The target is a cyclodeaminase/cyclohydrolase domain-containing protein from unclassified Candidatus Omnitrophota.

Target sequence: MALYKLTVEKYLEKLSGKIPAPGGGSASALVSAVGISLFTMCVRYSQKNFTVSEFKTLNRRLDKIKKELMELIEEDKNAYLELDQAYKNNADFRQLIKAKKKAGLVPARICEHSLSVLKIAIAKKDKIKKIFKSDYTASLNFLLAGLESARIFVSINSKGIKSLQAKLKKIDKDIKKIRKEIGNACGNNFR

Starting minibinder: DDDDEELLEDLDPLEFLEDQLDHFRPARRRIRERARRSGDEASAAEALAKLFRYISRDFQEFMAALGALGLASDELQDELDDAFDAFFR

Backbone model:
């Protein structure tokens, strides 16, 4: 059974257990999935502030990204276990390089999806009803937390791999930019 | 081969090797801690030799592949050898 099919209780039991997976990368995907879900709620309650076409397109895009983030909860576990198995089986350097790249690419995709949702959320700030501004703000905090947490696992798995180091550099630049945009969008509420 | 070239061109070989050796540091630490507790240096030396044999073949294949593709200068090869040897000192 995929991790995202578990009850919240069972997922948290596994995350806190003495087992190889799920771990911080999987949890980062879950945190971002919570963030996009909360933002989607804000959008749906603000339906009248969008045109029919805008609303339909936005919901379709958000539902697709949410599904991809949910799948990354499981893919992070699978990439970790593949890498762990490669070490335990004394896999050759080719298999180790490939497994390590997968282990870094999964959290990089978590970062990229989280950034994409944050950009959408900032662009739609003025469409969200005032009564949902607290939920909107919380959604940004969750997405930022998932983004920055996933970045840690990109960094760990990027050591010695130039393509992943390049992704990490871009992610770090984008984090700096998005933090500034969040500050501008939400004003002094974060101080 | 072509697949090897694509994989190996994407590496910083020294940083990659050091990261691989980091994976085995807990095993090395456990061997040395057991020797410290028991005073059994011969058993520790044998366990370290087993760890060396476990990873050295792949290391030598890695070095050979870098050399065959022209991806490692003599200086880089010396650095890689030094890093590998230092781990087992």
């Amino acid at each position: 059974m995929a991790l995202y099919k578990l009850t919240v209780e069972k997922y948290l039991e596994k995350l806190s257990g003495k087992i190889p997976a799920p771990g911080g990368g999987s949890a980062s995907a879950l945190v971002s999935a919570v963030g996009i879900s909360l933002f989607t709620m804000c959008v749906r309650y603000s339906q009248k502030n969008f045109t029919v076409s805008e609303f339909k397109t936005l919901n379709r895009r958000l539902d697709k990204i949410k599904k991809e983030l949910m799948e990354l909860i499981e893919e992070d576990k699978n990439a970790y276990l593949e890498l762990d198995q490669a070490y335990k089986n004394n896999a050759d350097f080719r298999q180790l390089i490939k497994a390590k790249k997968k282990a870094g690419l999964v959290p990089a995709r978590i970062c990229e999806h989280s950034l994409s949702v944050l950009k959408i959320a900032i662009a739609k700030k003025d469409k969200i009803k005032k009564i949902f501004k607290s939920d909107y703000t919380a959604s940004l905090n969750f997405l930022l937390a998932g983004l920055e947490s996933a970045r840690i696992f990109v960094s760990i798995n990027s050591k010695g791999i130039k393509s992943l180091q390049a992704k990490l550099k871009k992610i770090d630049k984008d984090i700096k930019k998005i933090r500034k945009e969040i500050g501008n969008a939400c004003g002094n509420n974060f101080r | 081969d072509d697949d090897d070239e694509e994989l190996l061109e994407d590496l910083d070989p020294l940083e990659f090797l050091e990261d691989q050796l980091d994976h085995f540091r807990p095993a090395r630490r456990r061997i040395r801690e057991r020797a410290r507790r028991s005073g059994d240096e011969a058993s520790a030396a044998e366990a370290l030799a087993k760890l060396f044999r476990y990873i050295s073949r792949d290391f030598q294949e890695f070095m050979a592949a870098l050399g065959a593709l022209g991806l490692a200068s003599d200086e880089l090869q010396d650095e890689l050898d030094d890093a590998f040897d230092a781990f087992f000192r």

All the structures and outcomes here are computed predictions, not measurements.

The first mutant swaps L to F at position 7, E to D at 9 and L to I at 11. In the binder's first helix, L7 lies against the target's R94 and K98 and E9 grazes its K162, while L11, in the following loop, rests on target I97. The binder is predicted to underperform the starting design, which remains the running best. F7 adds target I97, D9 makes a backbone hydrogen bond to K162 and I11 reaches I161, but binder D4 and F16 lose packing. The new shapes may unsettle their neighbours.

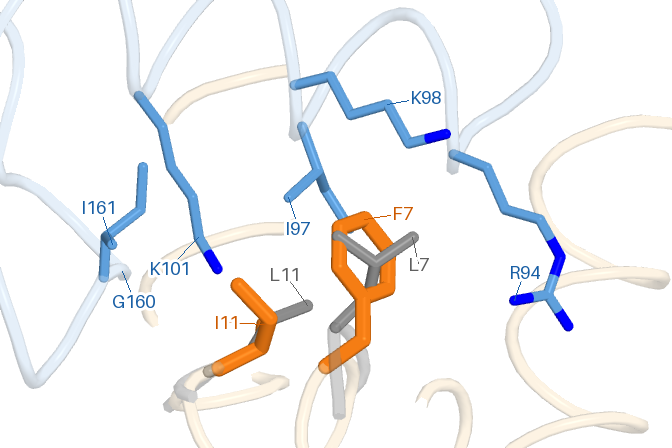
L to F at 7 and L to I at 11, old side chains gray and new orange, with target R94, I97, K98 and I161 in blue. The close-ups each come from a single predicted structure, whose polar contacts are dashed; the text counts only contacts that most of the models share.

Next come L to W at position 7, L to I at 11 and H to F at 23, where the second helix's histidine leans on target Y87. This binder is expected to bind far less avidly than the running best. F23 keeps Y87 and I11 again reaches target I161, but W7 trades target K98 for I97, and binder L8 leaves target F93. Bulk at 7 or branching at 11 could explain both results so far.

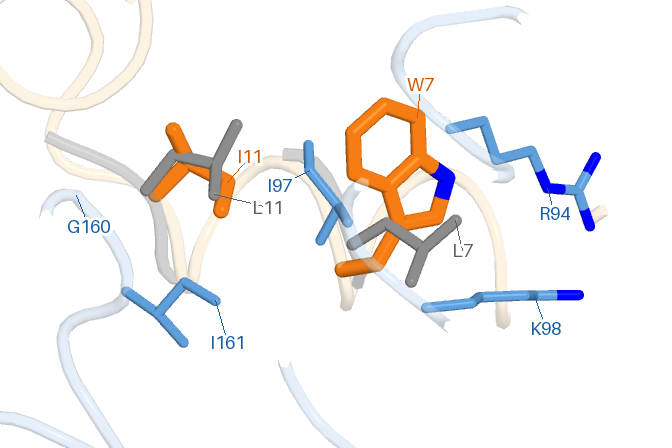
L to W at 7 and L to I at 11, with target R94, I97, K98 and I161.

Now take D to E at position 3, F to W at 16 and S to T at 56. Only F16, in the second helix, has steady partners, the target's I97 and G160. The predicted consequence for complex formation is a gain, and this becomes the running best. W16 spreads across target L96, I97, K100 and I161, E3 forms a salt bridge with target K98, and T56 makes no steady contact. The larger indole probably fills this mostly hydrophobic patch better, though glutamate's extra reach may share the credit.

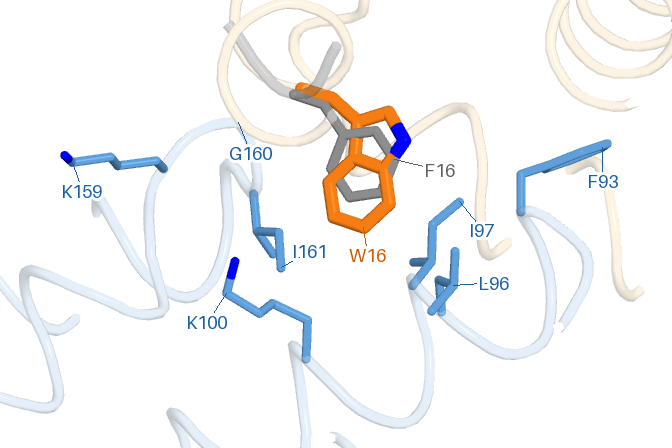
F to W at 16, with target L96, I97, K100 and I161.

On that background come E to A at position 61, D to R at 85 and R to Q at 89. E61, in the third helix, just brushes target F93; the others, near the binder's C terminus, have no steady partner. In the model, the binder performs like the running best, and the swaps are not kept. A61 settles against F93 while the other two stay free, suggesting that none of the original charges matters much.

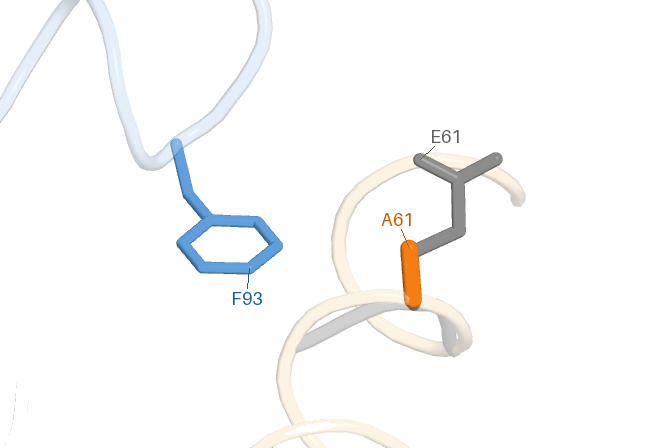
E to A at 61, with target F93.

The next swaps are L to E at position 7, E to A at 15 and K to N at 50. L7 lies along target R94 and K98, E15 covers target K159 and G160 and hydrogen-bonds to the latter's backbone, and K50 is unengaged. Binding is predicted to be less avid than for the running best. E7 exchanges its packing for a salt bridge to target K101, and A15 hardly reaches G160. The new charge pair apparently cannot repay the lost contact.

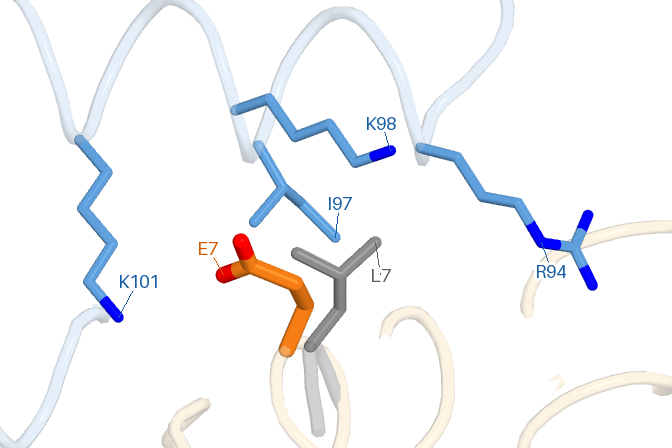
L to E at 7, with target R94, I97, K98 and K101.

Another mutant carries L to S at position 11, E to L at 15 and H to V at 23. On the target, L11 now touches both I97 and I161, E15 meets K159 and G160, and H23 meets Y87. The computed effect is a large loss against the running best. The binder cannot be placed reliably, so there are no new contacts to read. Serine plausibly offers too little to leucine's hydrophobic partners, but any of the swaps could contribute.

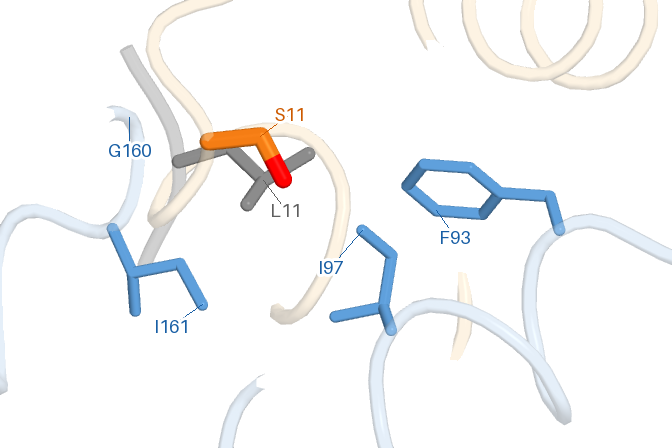
L to S at 11, with target F93, I97, G160 and I161.

Then come L to E at position 8, F to I at 24 and Y to K at 54. L8 touches target F93, F24 touches target Y87, and Y54 lies on target N90 while hydrogen-bonding to the A91 backbone. The binder is predicted to fall far short of the running best. E8 keeps F93 and pairs with target R94, and K54 hydrogen-bonds to N90, but I24 disengages and binder D58 loses its bond to the F93 backbone. Removing both rings probably loosens this side of the interface.

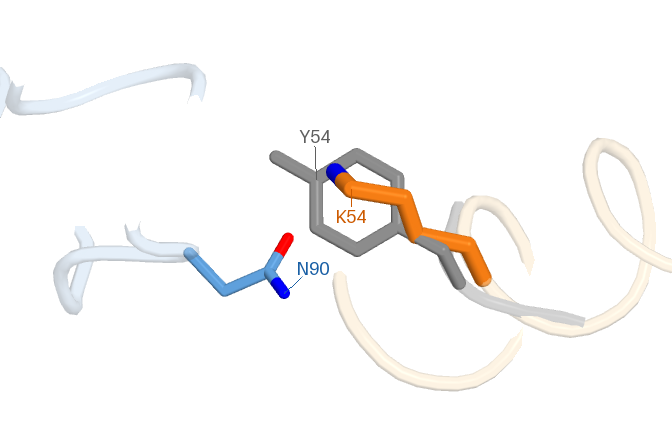
Y to K at 54, with target N90 and the old binder laid onto the new pose.

Consider Q to E at position 20, E to S at 61 and F to V at 62. Q20 hydrogen-bonds to target Y87, while E61 skims target F93 and F62 presses against it. This mutant is expected to bind much less avidly than the running best. Each new residue keeps its partner, yet binder L11 and W16 both lose target I161. The local contacts explain little, though the smaller valine might let the binder shift.

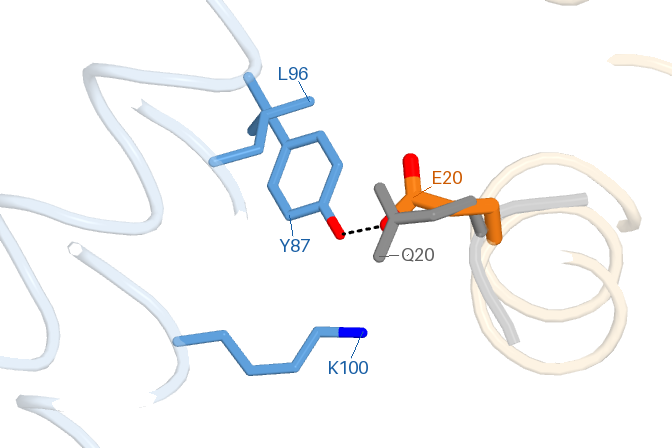
Q to E at 20, with target Y87, L96 and K100.

The following mutant has L to A at position 8, E to K at 9 and D to E at 58. L8 rests on target F93 and E9 grazes target K162; D58, in the third helix, meets target D92 and F93 and hydrogen-bonds to the latter's backbone. For complex formation, the prediction is a large loss relative to the running best. K9 stays marginal, and neither A8 nor E58 holds a steady contact. Alanine is probably too short, and a longer acid may fit poorly beside D92.

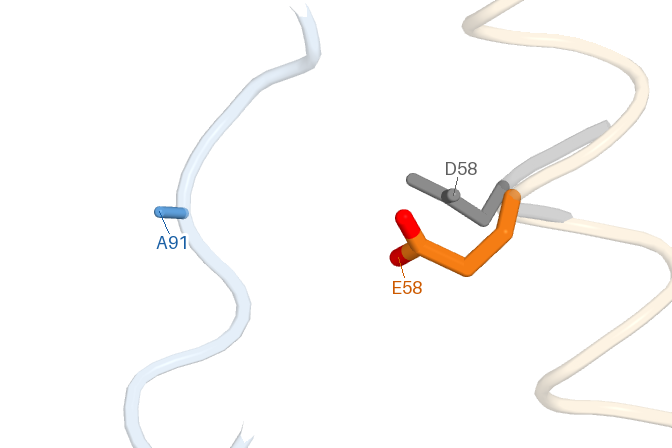
D to E at 58, with target A91 and the old binder laid onto the new pose.

Next are E to L at position 3, D to I at 19 and H to L at 23. The acids form salt bridges with target K98 and K100 respectively, and H23 lies against target Y87. As modelled, the binder badly underperforms the running best. All three replacements still touch the target, but the salt bridges are gone, and binder Q20 and F24 lose their packing against Y87. Hydrophobic contact seems a poor substitute for charge pairing with these lysines.

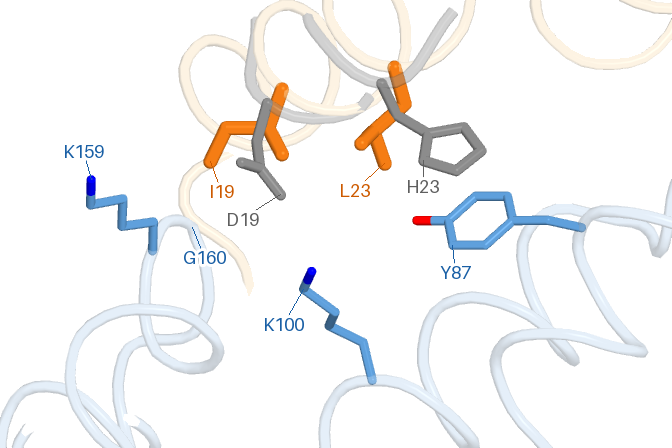
D to I at 19 and H to L at 23, with target Y87, K100 and K159.

Now the swaps are L to M at position 8, L to Y at 11 and Q to I at 20. Their original target partners are F93 for L8, I97 and I161 for L11, and Y87 for Q20. Predicted binding is far weaker than for the running best. No trustworthy arrangement of the complex emerges, so the cause is uncertain: tyrosine may crowd the leucine's niche, and isoleucine's side chain cannot hydrogen-bond to Y87.

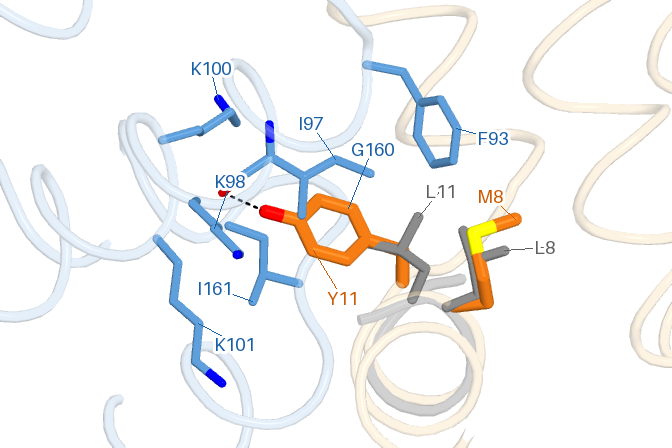
L to Y at 11 and L to M at 8, with target F93, I97 and I161.

Another combination is L to R at position 11, Q to L at 20 and F to Q at 62. L11 sits against target I97 and I161, Q20 bonds to target Y87, and F62 meets target F93. The modelled consequence is a large loss against the running best. R11 touches F93 and I97 but not I161, L20 contacts Y87 without the hydrogen bond, and Q62 lets go. Polarity looks mismatched at each site, although the costs cannot be separated.

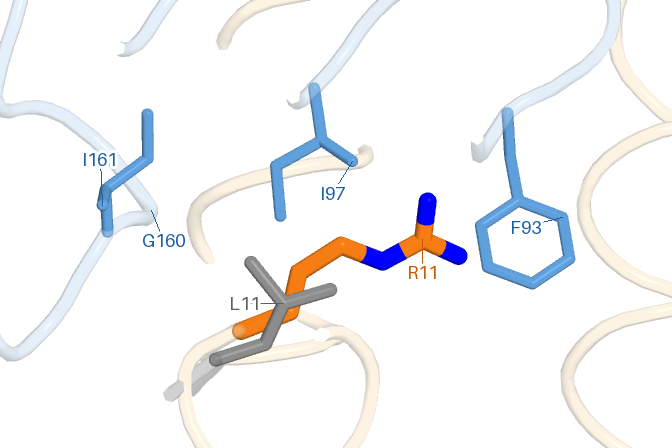
L to R at 11, with target F93, I97, G160 and I161.

Take D to Q at position 4, E to L at 15 and E to I at 61. D4 forms a salt bridge with target R94, E15 bonds to the target's G160 backbone, and E61 skims target F93. The binder is predicted to underperform the running best. Q4 and L15 make only glancing contact, and I61 meets F93 as binder A65 loses it. The missing polar interactions are the likeliest cost.

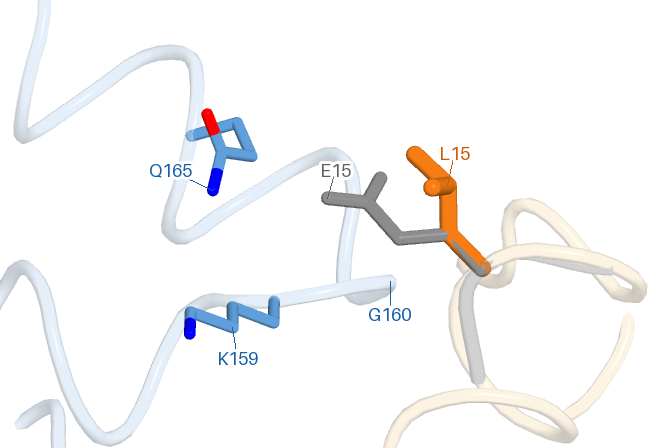
E to L at 15, with target K159, G160 and Q165.

The next mutant has D to Y at position 4, L to W at 11 and D to W at 19. The aspartates pair with target R94 and K100, and L11 touches target I97 and I161. It is expected to bind far less avidly than the running best. On the target, Y4 covers R94 and I97, W11 extends to K100 and G160, and W19 lies on K159, but the salt bridges vanish. Added aromatic surface apparently does not replace them, and may displace neighbours.

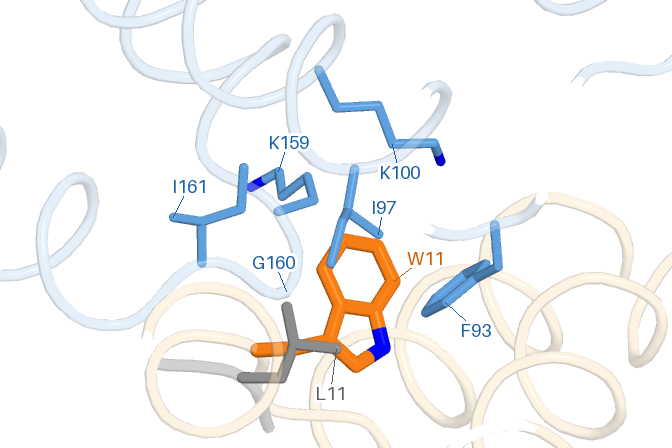
L to W at 11, with target I97, K100, G160 and I161.

Then come D to Q at position 10, L to W at 11 and W to L at 16. D10 pairs with target K101 and hydrogen-bonds to the target's K162 backbone and S163, while L11 and W16 share target I97 and I161. The computed result for the complex is a large loss against the running best. The binder finds no dependable placement. Losing D10's charge and rearranging the hydrophobic bulk beside it are both plausible causes.

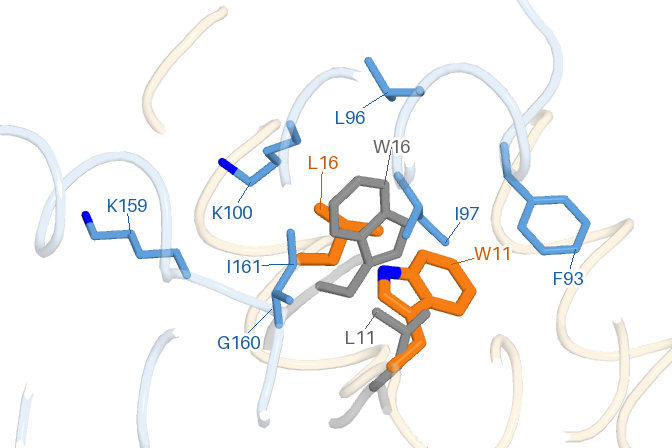
W to L at 16 and L to W at 11, with target L96, I97, K100 and I161.

Consider D to L at position 58, Q to N at 60 and D to R at 78. Only D58 engages the target, touching D92 and F93 and bonding to the F93 backbone. The binder is predicted to outperform the running best, and takes its place. L58 gives up the hydrogen bond but keeps both partners and adds target L96, while N60 and R78 remain unengaged. Leucine probably helps by extending hydrophobic contact and removing an acid beside D92, though it is not tested alone.

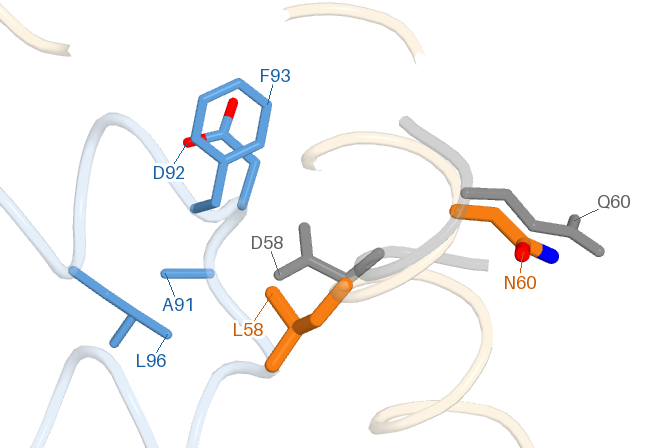
D to L at 58 and Q to N at 60, with target A91, D92, F93 and L96.

From there come L to Q at position 7, E to Q at 15 and A to S at 65. L7 lies along target R94 and K98, E15 touches target K159 and G160 and now bonds to Q165, and A65 meets target F93. This binder is expected to bind about as avidly as the running best, which stays in place. Q7 touches target I97 and hydrogen-bonds to the R94 backbone, Q15 bonds to the G160 backbone, and S65 keeps F93 while bonding to R94. The new hydrogen bonds seem to offset what is lost.

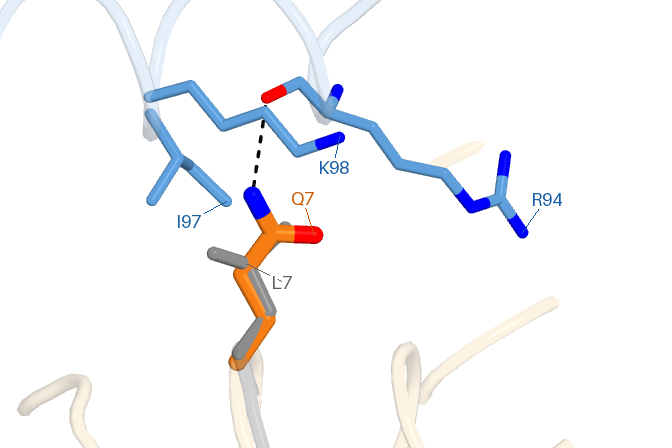
L to Q at 7, with target R94, I97 and K98.

The best design overall carries D to E at position 3, F to W at 16, S to T at 56, D to L at 58, Q to N at 60 and D to R at 78.

Final sequence: DDEDEELLEDLDPLEWLEDQLDHFRPARRRIRERARRSGDEASAAEALAKLFRYITRLFNEFMAALGALGLASDELQRELDDAFDAFFR

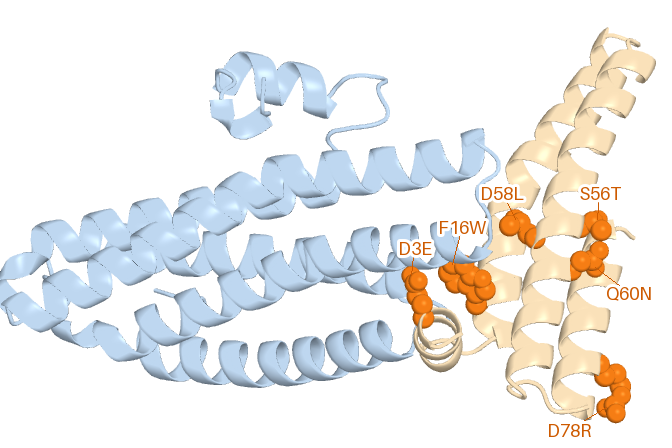
The whole final complex, target pale blue and binder pale orange, with side chains that differ from the start as orange spheres.

The predictions favor a closely fitted hydrophobic centre over the target's F93, L96, I97 and I161, supplied by binder W16, F62 and leucines at 8, 11 and 58. Around it they favor acids at binder positions 3, 4, 10 and 19, facing target K98, R94, K101 and K100 respectively. Binder position 15 suits a hydrogen-bonding glutamate or glutamine by the target's G160 loop. On the other flank, binder Q20, H23 and F24 hold target Y87, and Y54 covers target N90 and A91. There is some latitude in the binder for glutamine at 7, alanine at 61 and serine at 65.

Because the swaps come in groups, individual preferences remain inferences. With that caution, the predictions argue against replacing binder L11, putting an aromatic or an acid at 7, lengthening the acid at 58, shrinking the interface rings, or trading the salt bridges for hydrophobic bulk.